# Side-chain swaps in a minibinder against a Nonomuraea Ig-like protein

Our target was an Ig-like domain-containing protein from Nonomuraea, possibly a single domain of it.

Target sequence: MVGWCIAVLGAAMLAAPSTQAAGGYICVTGEFSQGRVSAENCAGNGLRDVTVIIWYGDAGTYTCRNATFYPLASHLEATGCAV

Starting binder: NNYAKMKKEIVKNIKKIVKEFKAALDSASEDDVEFVLDVLDFAQDWLEKNKDPDDKEIDKLLEEIEELKKEYEKKLKELQ

In silico complex, binder last:
């Protein structure tokens, strides 16, 4: 089952490297509130339509429309998120 | 203590994710496979750094992850 790899608007095109980055993140801890994820100790990549897995805190798997990753801090800020 | 509770919860969620990845193997796309391998690497690293010395449960989980990684690596070669 590939359900956690959520189909998004134009999903086949979002796998293309030229215009959008599809991807995902795995995070040790994180919080989810009002469609936003703020998470720590993350690894991953992607800017749009990403899967975010959080192990502790607001644990779960989220689909987020936008993501900003701060690699030096291993910190993720994501928006447009749903469980 | 709170740290022990956090570790126990994380291990539980890693086990859940491993089960889900086992079920998803046959239908995984190339992008799915690449993400799963990254998550499994992350999980192995975390478990190795945070396991208690005599935790046989964690040792078994690490073996399961290694075997699953091999299956996903094989799948990746088939898809490329």
């Amino acid at each position: 089952m590939v359900g956690w790899c959520i189909a998004v608007l134009g999903a086949a095109m979002l796998a293309a490297p030229s215009t959008q980055a599809a991807g995902g993140y795995i995070c040790v801890t994180g919080e989810f509130s009002q469609g936003r994820v703020s998470a720590e100790n993350c690894a991953g990549n992607g800017l749009r339509d990403v899967t975010v897995i959080i192990w502790y805190g607001d644990a779960g798997t989220y689909t987020c429309r936008n993501a900003t990753f701060y690699p030096l801090a291993s910190h993720l800020e994501a928006t447009g998120c749903a469980v | 203590n709170n740290y022990a509770k956090m570790k126990k919860e994380i291990v539980k969620n890693i086990k859940k994710i491993v089960k889900e990845f086992k079920a998803a193997l046959d239908s995984a796309s190339e992008d799915d496979v690449e993400f799963v391998l990254d998550v499994l690497d992350f999980a192995q690293d975390w478990l190795e750094k945070n396991k208690d010395p005599d935790d046989k449960e964690i040792d078994k989980l690490l073996e399961e992850i290694e075997e699953l990684k091999k299956e996903y690596e094989k799948k990746l070669k088939e898809l490329q």

Every structure here was computed, and every effect on binding was a prediction model's judgment of the interface rather than a measurement.

## Helix 2 and the target's strands

We began with two swaps in the binder's second helix, F to I at position 35 and V to A at position 36. F35 had rested against target strand residues G24, Y25, T51 and I53, while V36 had no lasting contact. The pair scored far below the starting design, which remained our template, the best design so far. The model could no longer place the binder reliably. Losing the flat ring was a plausible cause, though the two swaps could not be separated.

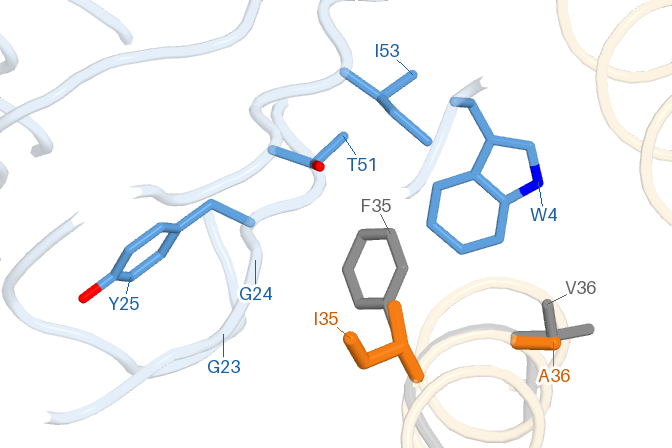
F to I at position 35 and V to A at position 36 are laid onto the earlier pose near target G24, Y25, T51 and I53, with old side chains gray, new ones orange and target residues blue. These views use one predicted model apiece and draw its polar contacts as dashes; the text goes by what most predictions agree on, which may be fewer bonds.

Round two changed D to N at binder position 45, where the aspartate had no regular partner on the target. This was predicted to stabilize the complex, and N45 entered the template. The binder shifted, but the asparagine found no partner either. The swap removed a negative charge, yet the contacts did not explain the gain.

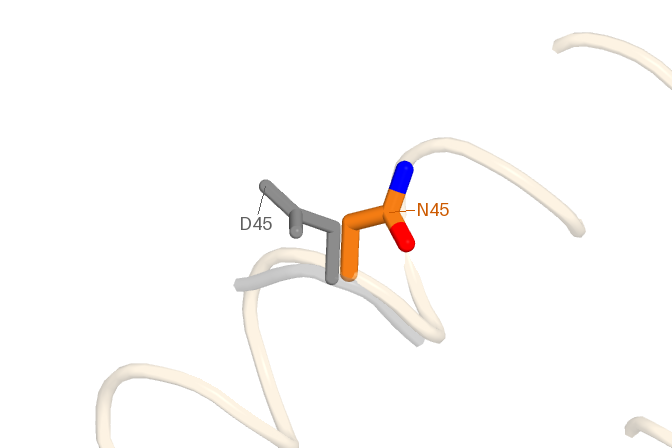
D to N at position 45 is shown, with no target residue near enough to draw.

In round three, the binder took N to W at position 13 and F to W at position 35. N13, in helix 1, had hydrogen-bonded to the backbone of target W55, and F35 in this template lay against target G24, Y25 and I53. The variant was predicted to bind far more weakly and was dropped. In a shifted pose, W13 met target W55, A59 and G60 without the hydrogen bond, and W35 added target I26. So touching more residues was no guarantee of a better fit. Either bulky ring may have pushed the helices out of place.

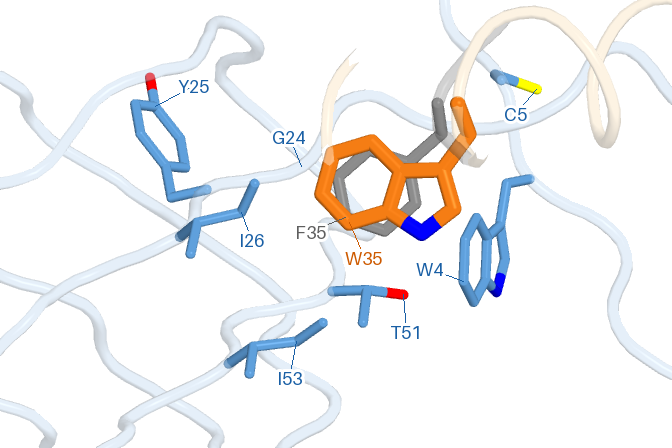
F to W at position 35 is shown among target residues including G24, Y25, I26 and I53.

Round four paired I to Y at position 17 with F to D at position 35. Binder I17 had only grazed target I53 and W55, while F35 covered its usual strand patch. The result scored far below the template and was set aside. The binder moved, with Y17 lying against target I53 and W55 and hydrogen-bonding to target T61, while D35 merely brushed target L14. I would suspect the aspartate, since burying a charge on a largely nonpolar patch is costly, but the tyrosine was never tested alone.

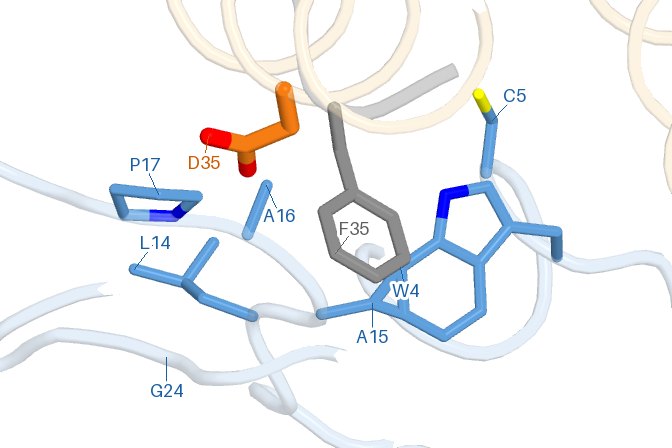
F to D at position 35 is shown with target residues including W4, L14 and G24.

## Around the target's W55 and the edges of the interface

Round five was a single swap, W to F at binder position 46, whose indole had leaned on target W55. It was predicted to destabilize the complex greatly, so W46 stayed. No trustworthy pose emerged. The larger ring may have supported the local packing or the binder's own fold in a way that phenylalanine could not.

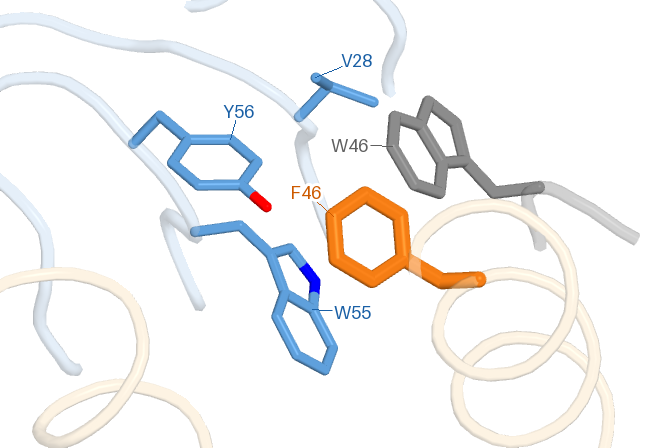
W to F at position 46 is shown beside target V28, W55 and Y56.

Next came S to V at position 27 and F to K at position 42. Binder S27 sat in a loop without steady contact, whereas F42, in helix 2, nestled among target I26, V28, A43 and W55. This variant scored far below the template and was discarded. Its placement was uncertain. A charged lysine probably suited that hydrophobic cluster poorly, although the loop swap may have contributed.

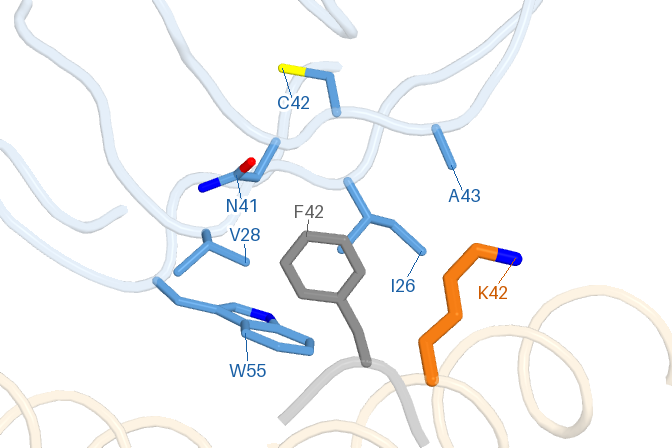
F to K at position 42 is shown with target residues including I26, V28, A43 and W55.

Round seven made the swap I to V at position 14, where the binder's first helix touched target W55. The two designs scored about level, and the template kept isoleucine. Valine still reached W55, suggesting that a slightly smaller branched side chain could do the same job.

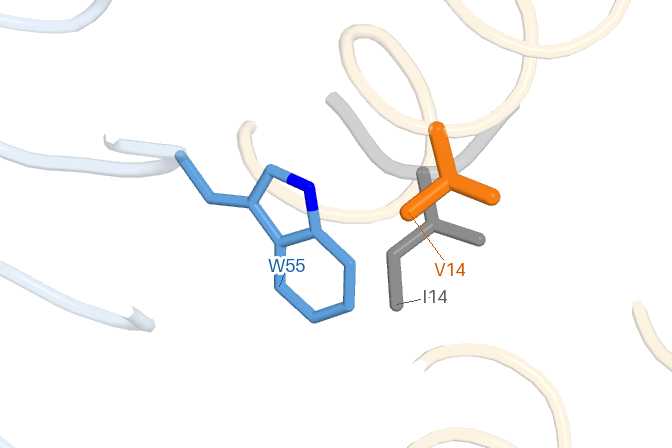
I to V at position 14 is shown next to target W55.

Round eight combined E to L at position 34, in helix 2, with D to E at position 55, in a binder loop. Neither original residue had consistently touched the target. The variant was predicted to bind more tightly, and both swaps were carried forward. The new side chains made no steady contact either, but the pose adjusted and binder V39 now reached target I53. The benefit may therefore have been indirect, and neither swap could claim it alone.

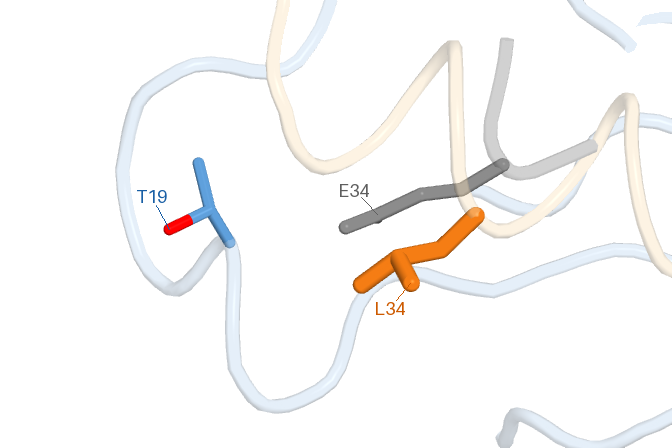
E to L at position 34 is shown with target T19.

In round nine, the swaps were E to K at position 20 and F to A at position 42. Binder E20, in helix 1, had touched target A7, and F42 still sat among target I26, V28, A43 and W55. The pair was predicted to destabilize the complex severely and was not kept. The model found no convincing arrangement. Alanine, like lysine earlier, probably failed to replace the ring's broad nonpolar surface, though the charge reversal at position 20 clouded that reading.

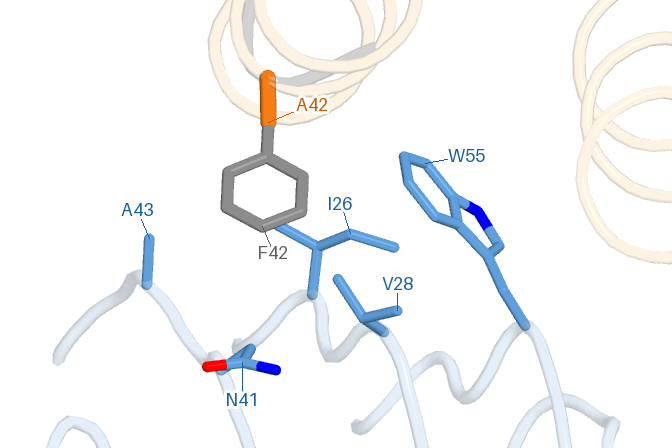
F to A at position 42 is laid onto the earlier pose, near target I26, V28, A43 and W55.

## The target's Y56 and the face of helix 2

Round ten tried E to I at position 9, where the glutamate on binder helix 1 had lain against target Y56. It scored far below the template, so E9 remained. There was no dependable pose to inspect. Perhaps glutamate could lay its flexible stem on the ring while keeping its charge in water, an arrangement that stiff, nonpolar isoleucine could not copy.

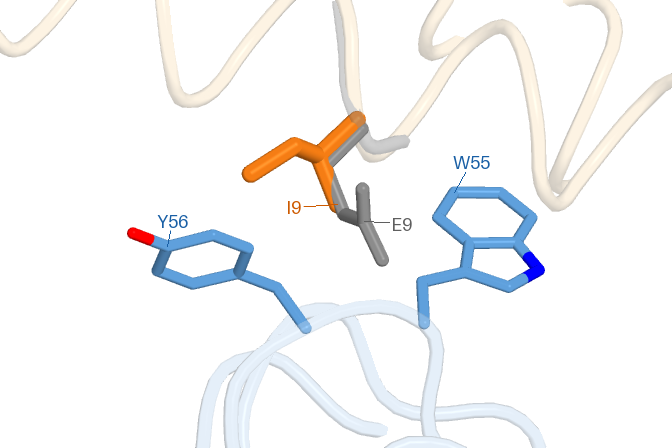
E to I at position 9 is laid onto the earlier pose beside target W55 and Y56.

Round eleven, N to D at position 45, reversed an earlier swap at a binder site that still lacked a target partner. Predicted binding was essentially unchanged, and the template retained N45. The pose moved, but aspartate again made no lasting contact. Apparently the advantage of asparagine in round two depended on the rest of the sequence, or was not very robust.

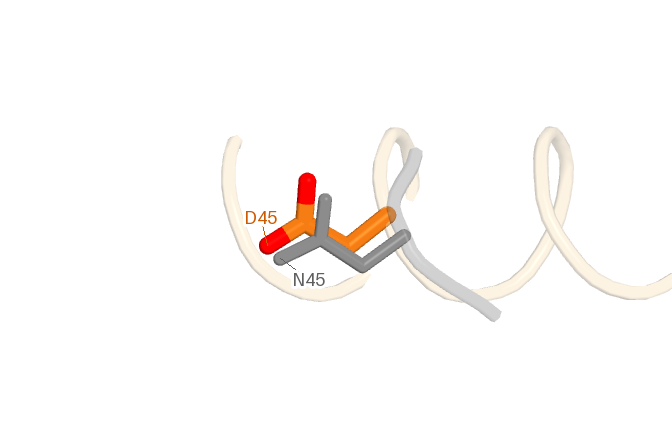
N to D at position 45 is shown, with no target residue within drawing range.

Then came M to V at position 6, another helix 1 residue that had rested on target Y56. This binder was predicted to bind much more weakly, and methionine stayed. The model could not settle on a pose. Valine may have been too short to reach the tyrosine, and its branched shape is also less favorable in a helix.

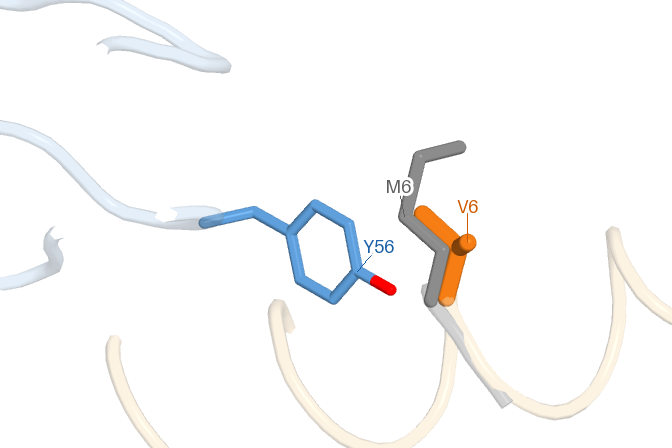
M to V at position 6 is laid onto the earlier pose next to target Y56.

Round thirteen made one swap, F to N at position 35. The binder's ring had been covering target G24, Y25, T51 and I53. The variant scored far below the template and was rejected, with no reliable placement. This time no companion swap could share the blame. Together with the isoleucine, tryptophan and aspartate variants, it suggested that this patch preferred a flat, nonpolar ring of about phenylalanine's size.

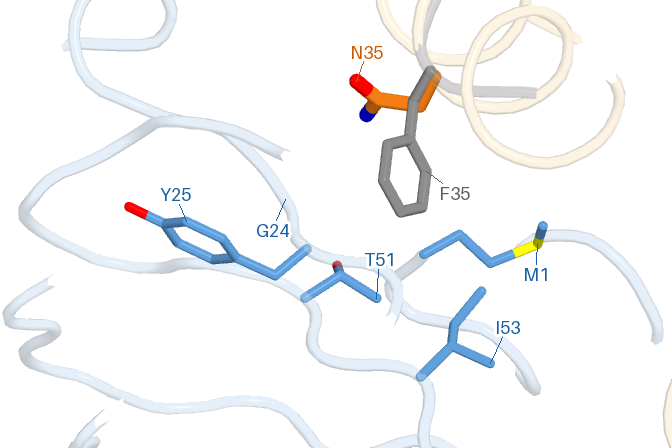
F to N at position 35 is laid onto the earlier pose, near target G24, Y25, T51 and I53.

Round fourteen brought A to Q at position 28 and V to Y at position 39. Binder A28 was a loop residue with no regular contact, while V39 sat against target I26 and I53. The pair was predicted to destabilize the complex strongly, leaving the template as it was. The binding geometry became uncertain. Tyrosine may have been too large for the space beside those isoleucines, though its effect was not isolated.

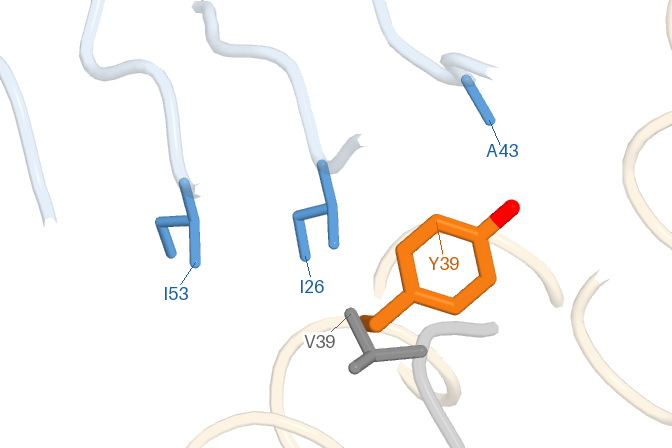
V to Y at position 39 is shown with target I26, A43 and I53.

## Helix 1 alongside the target's W55

In round fifteen, the swap was I to T at binder position 17, where isoleucine had made only glancing contact with target I53 and W55. The variant scored above the template and replaced it. T17 formed a hydrogen bond to target W55, and as the pose shifted, binder N13 also settled against that residue. Meanwhile, binder V39 lost target I53, and binder W46 lost target W55. A well-placed hydroxyl, with the repositioning around it, seemed to be worth more than the contacts given up.

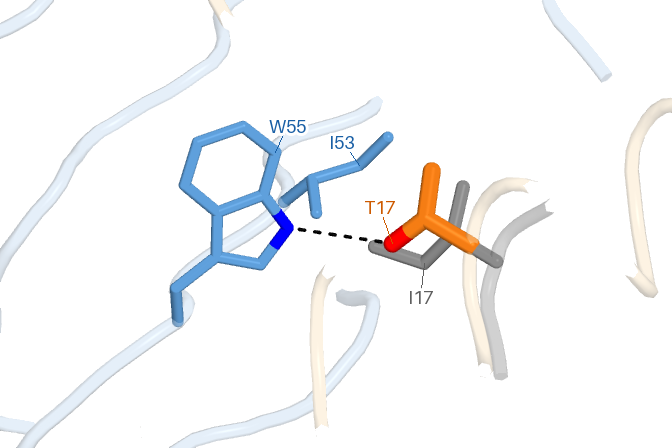
I to T at position 17 is shown beside target I53 and W55.

Round sixteen tried N to S at binder position 13. The asparagine had both pressed against target W55 and hydrogen-bonded to its backbone. The variant scored about even with the template, so N13 was retained. Serine preserved both interactions, which suggested that either small polar side chain could serve here.

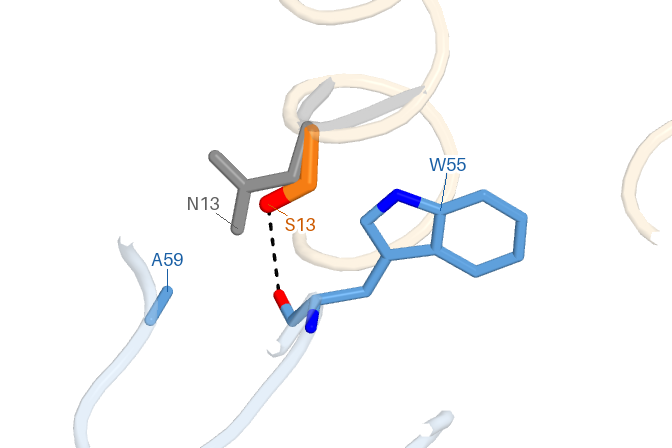
N to S at position 13 is shown near target W55 and A59, with the old binder laid onto the new pose.

## The interface as a whole

The best design overall was the template from round fifteen: NNYAKMKKEIVKNIKKTVKEFKAALDSASEDDVLFVLDVLDFAQNWLEKNKDPDEKEIDKLLEEIEELKKEYEKKLKELQ

It carried I to T at position 17, E to L at position 34, D to N at position 45 and D to E at position 55. It scored far above the starting design, and its interface was modelled with confidence.

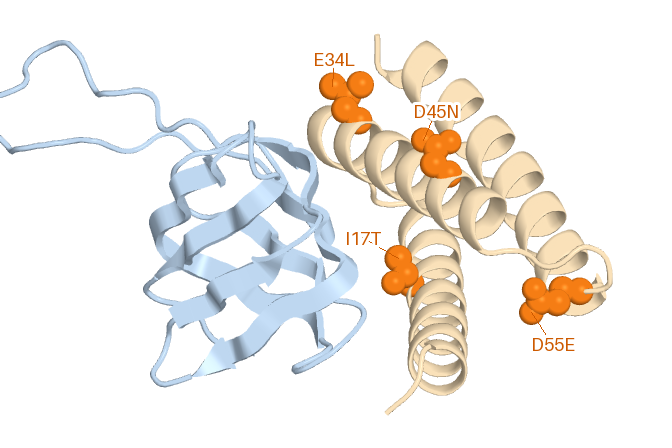
The whole final complex is shown with the target pale blue, the binder pale orange and side chains that differ from the start as orange spheres.

So what did this target want? On binder helix 1, the predictions favored a close fit around target W55 and Y56. That meant long, flexible M6 and E9 against the tyrosine, isoleucine or valine at position 14, asparagine or serine hydrogen-bonding from position 13, and threonine doing so from position 17. Binder I10, and A43 on helix 2, also touched this loop but were never varied.

On helix 2, the predictions favored nonpolar cover for the target's strands: F35 over target G24, Y25 and I53, compact V39 on target I26, and F42 among target I26, V28, A43 and W55. They also preferred tryptophan to phenylalanine at position 46, although its direct contact later disappeared.

The changes to avoid, by these predictions, were short, branched replacements at positions 6 and 9 and a small polar residue at position 35. Less certainly, because those swaps came in pairs, they also argued against losing the ring at position 42 and against extra bulk at positions 13, 35 and 39.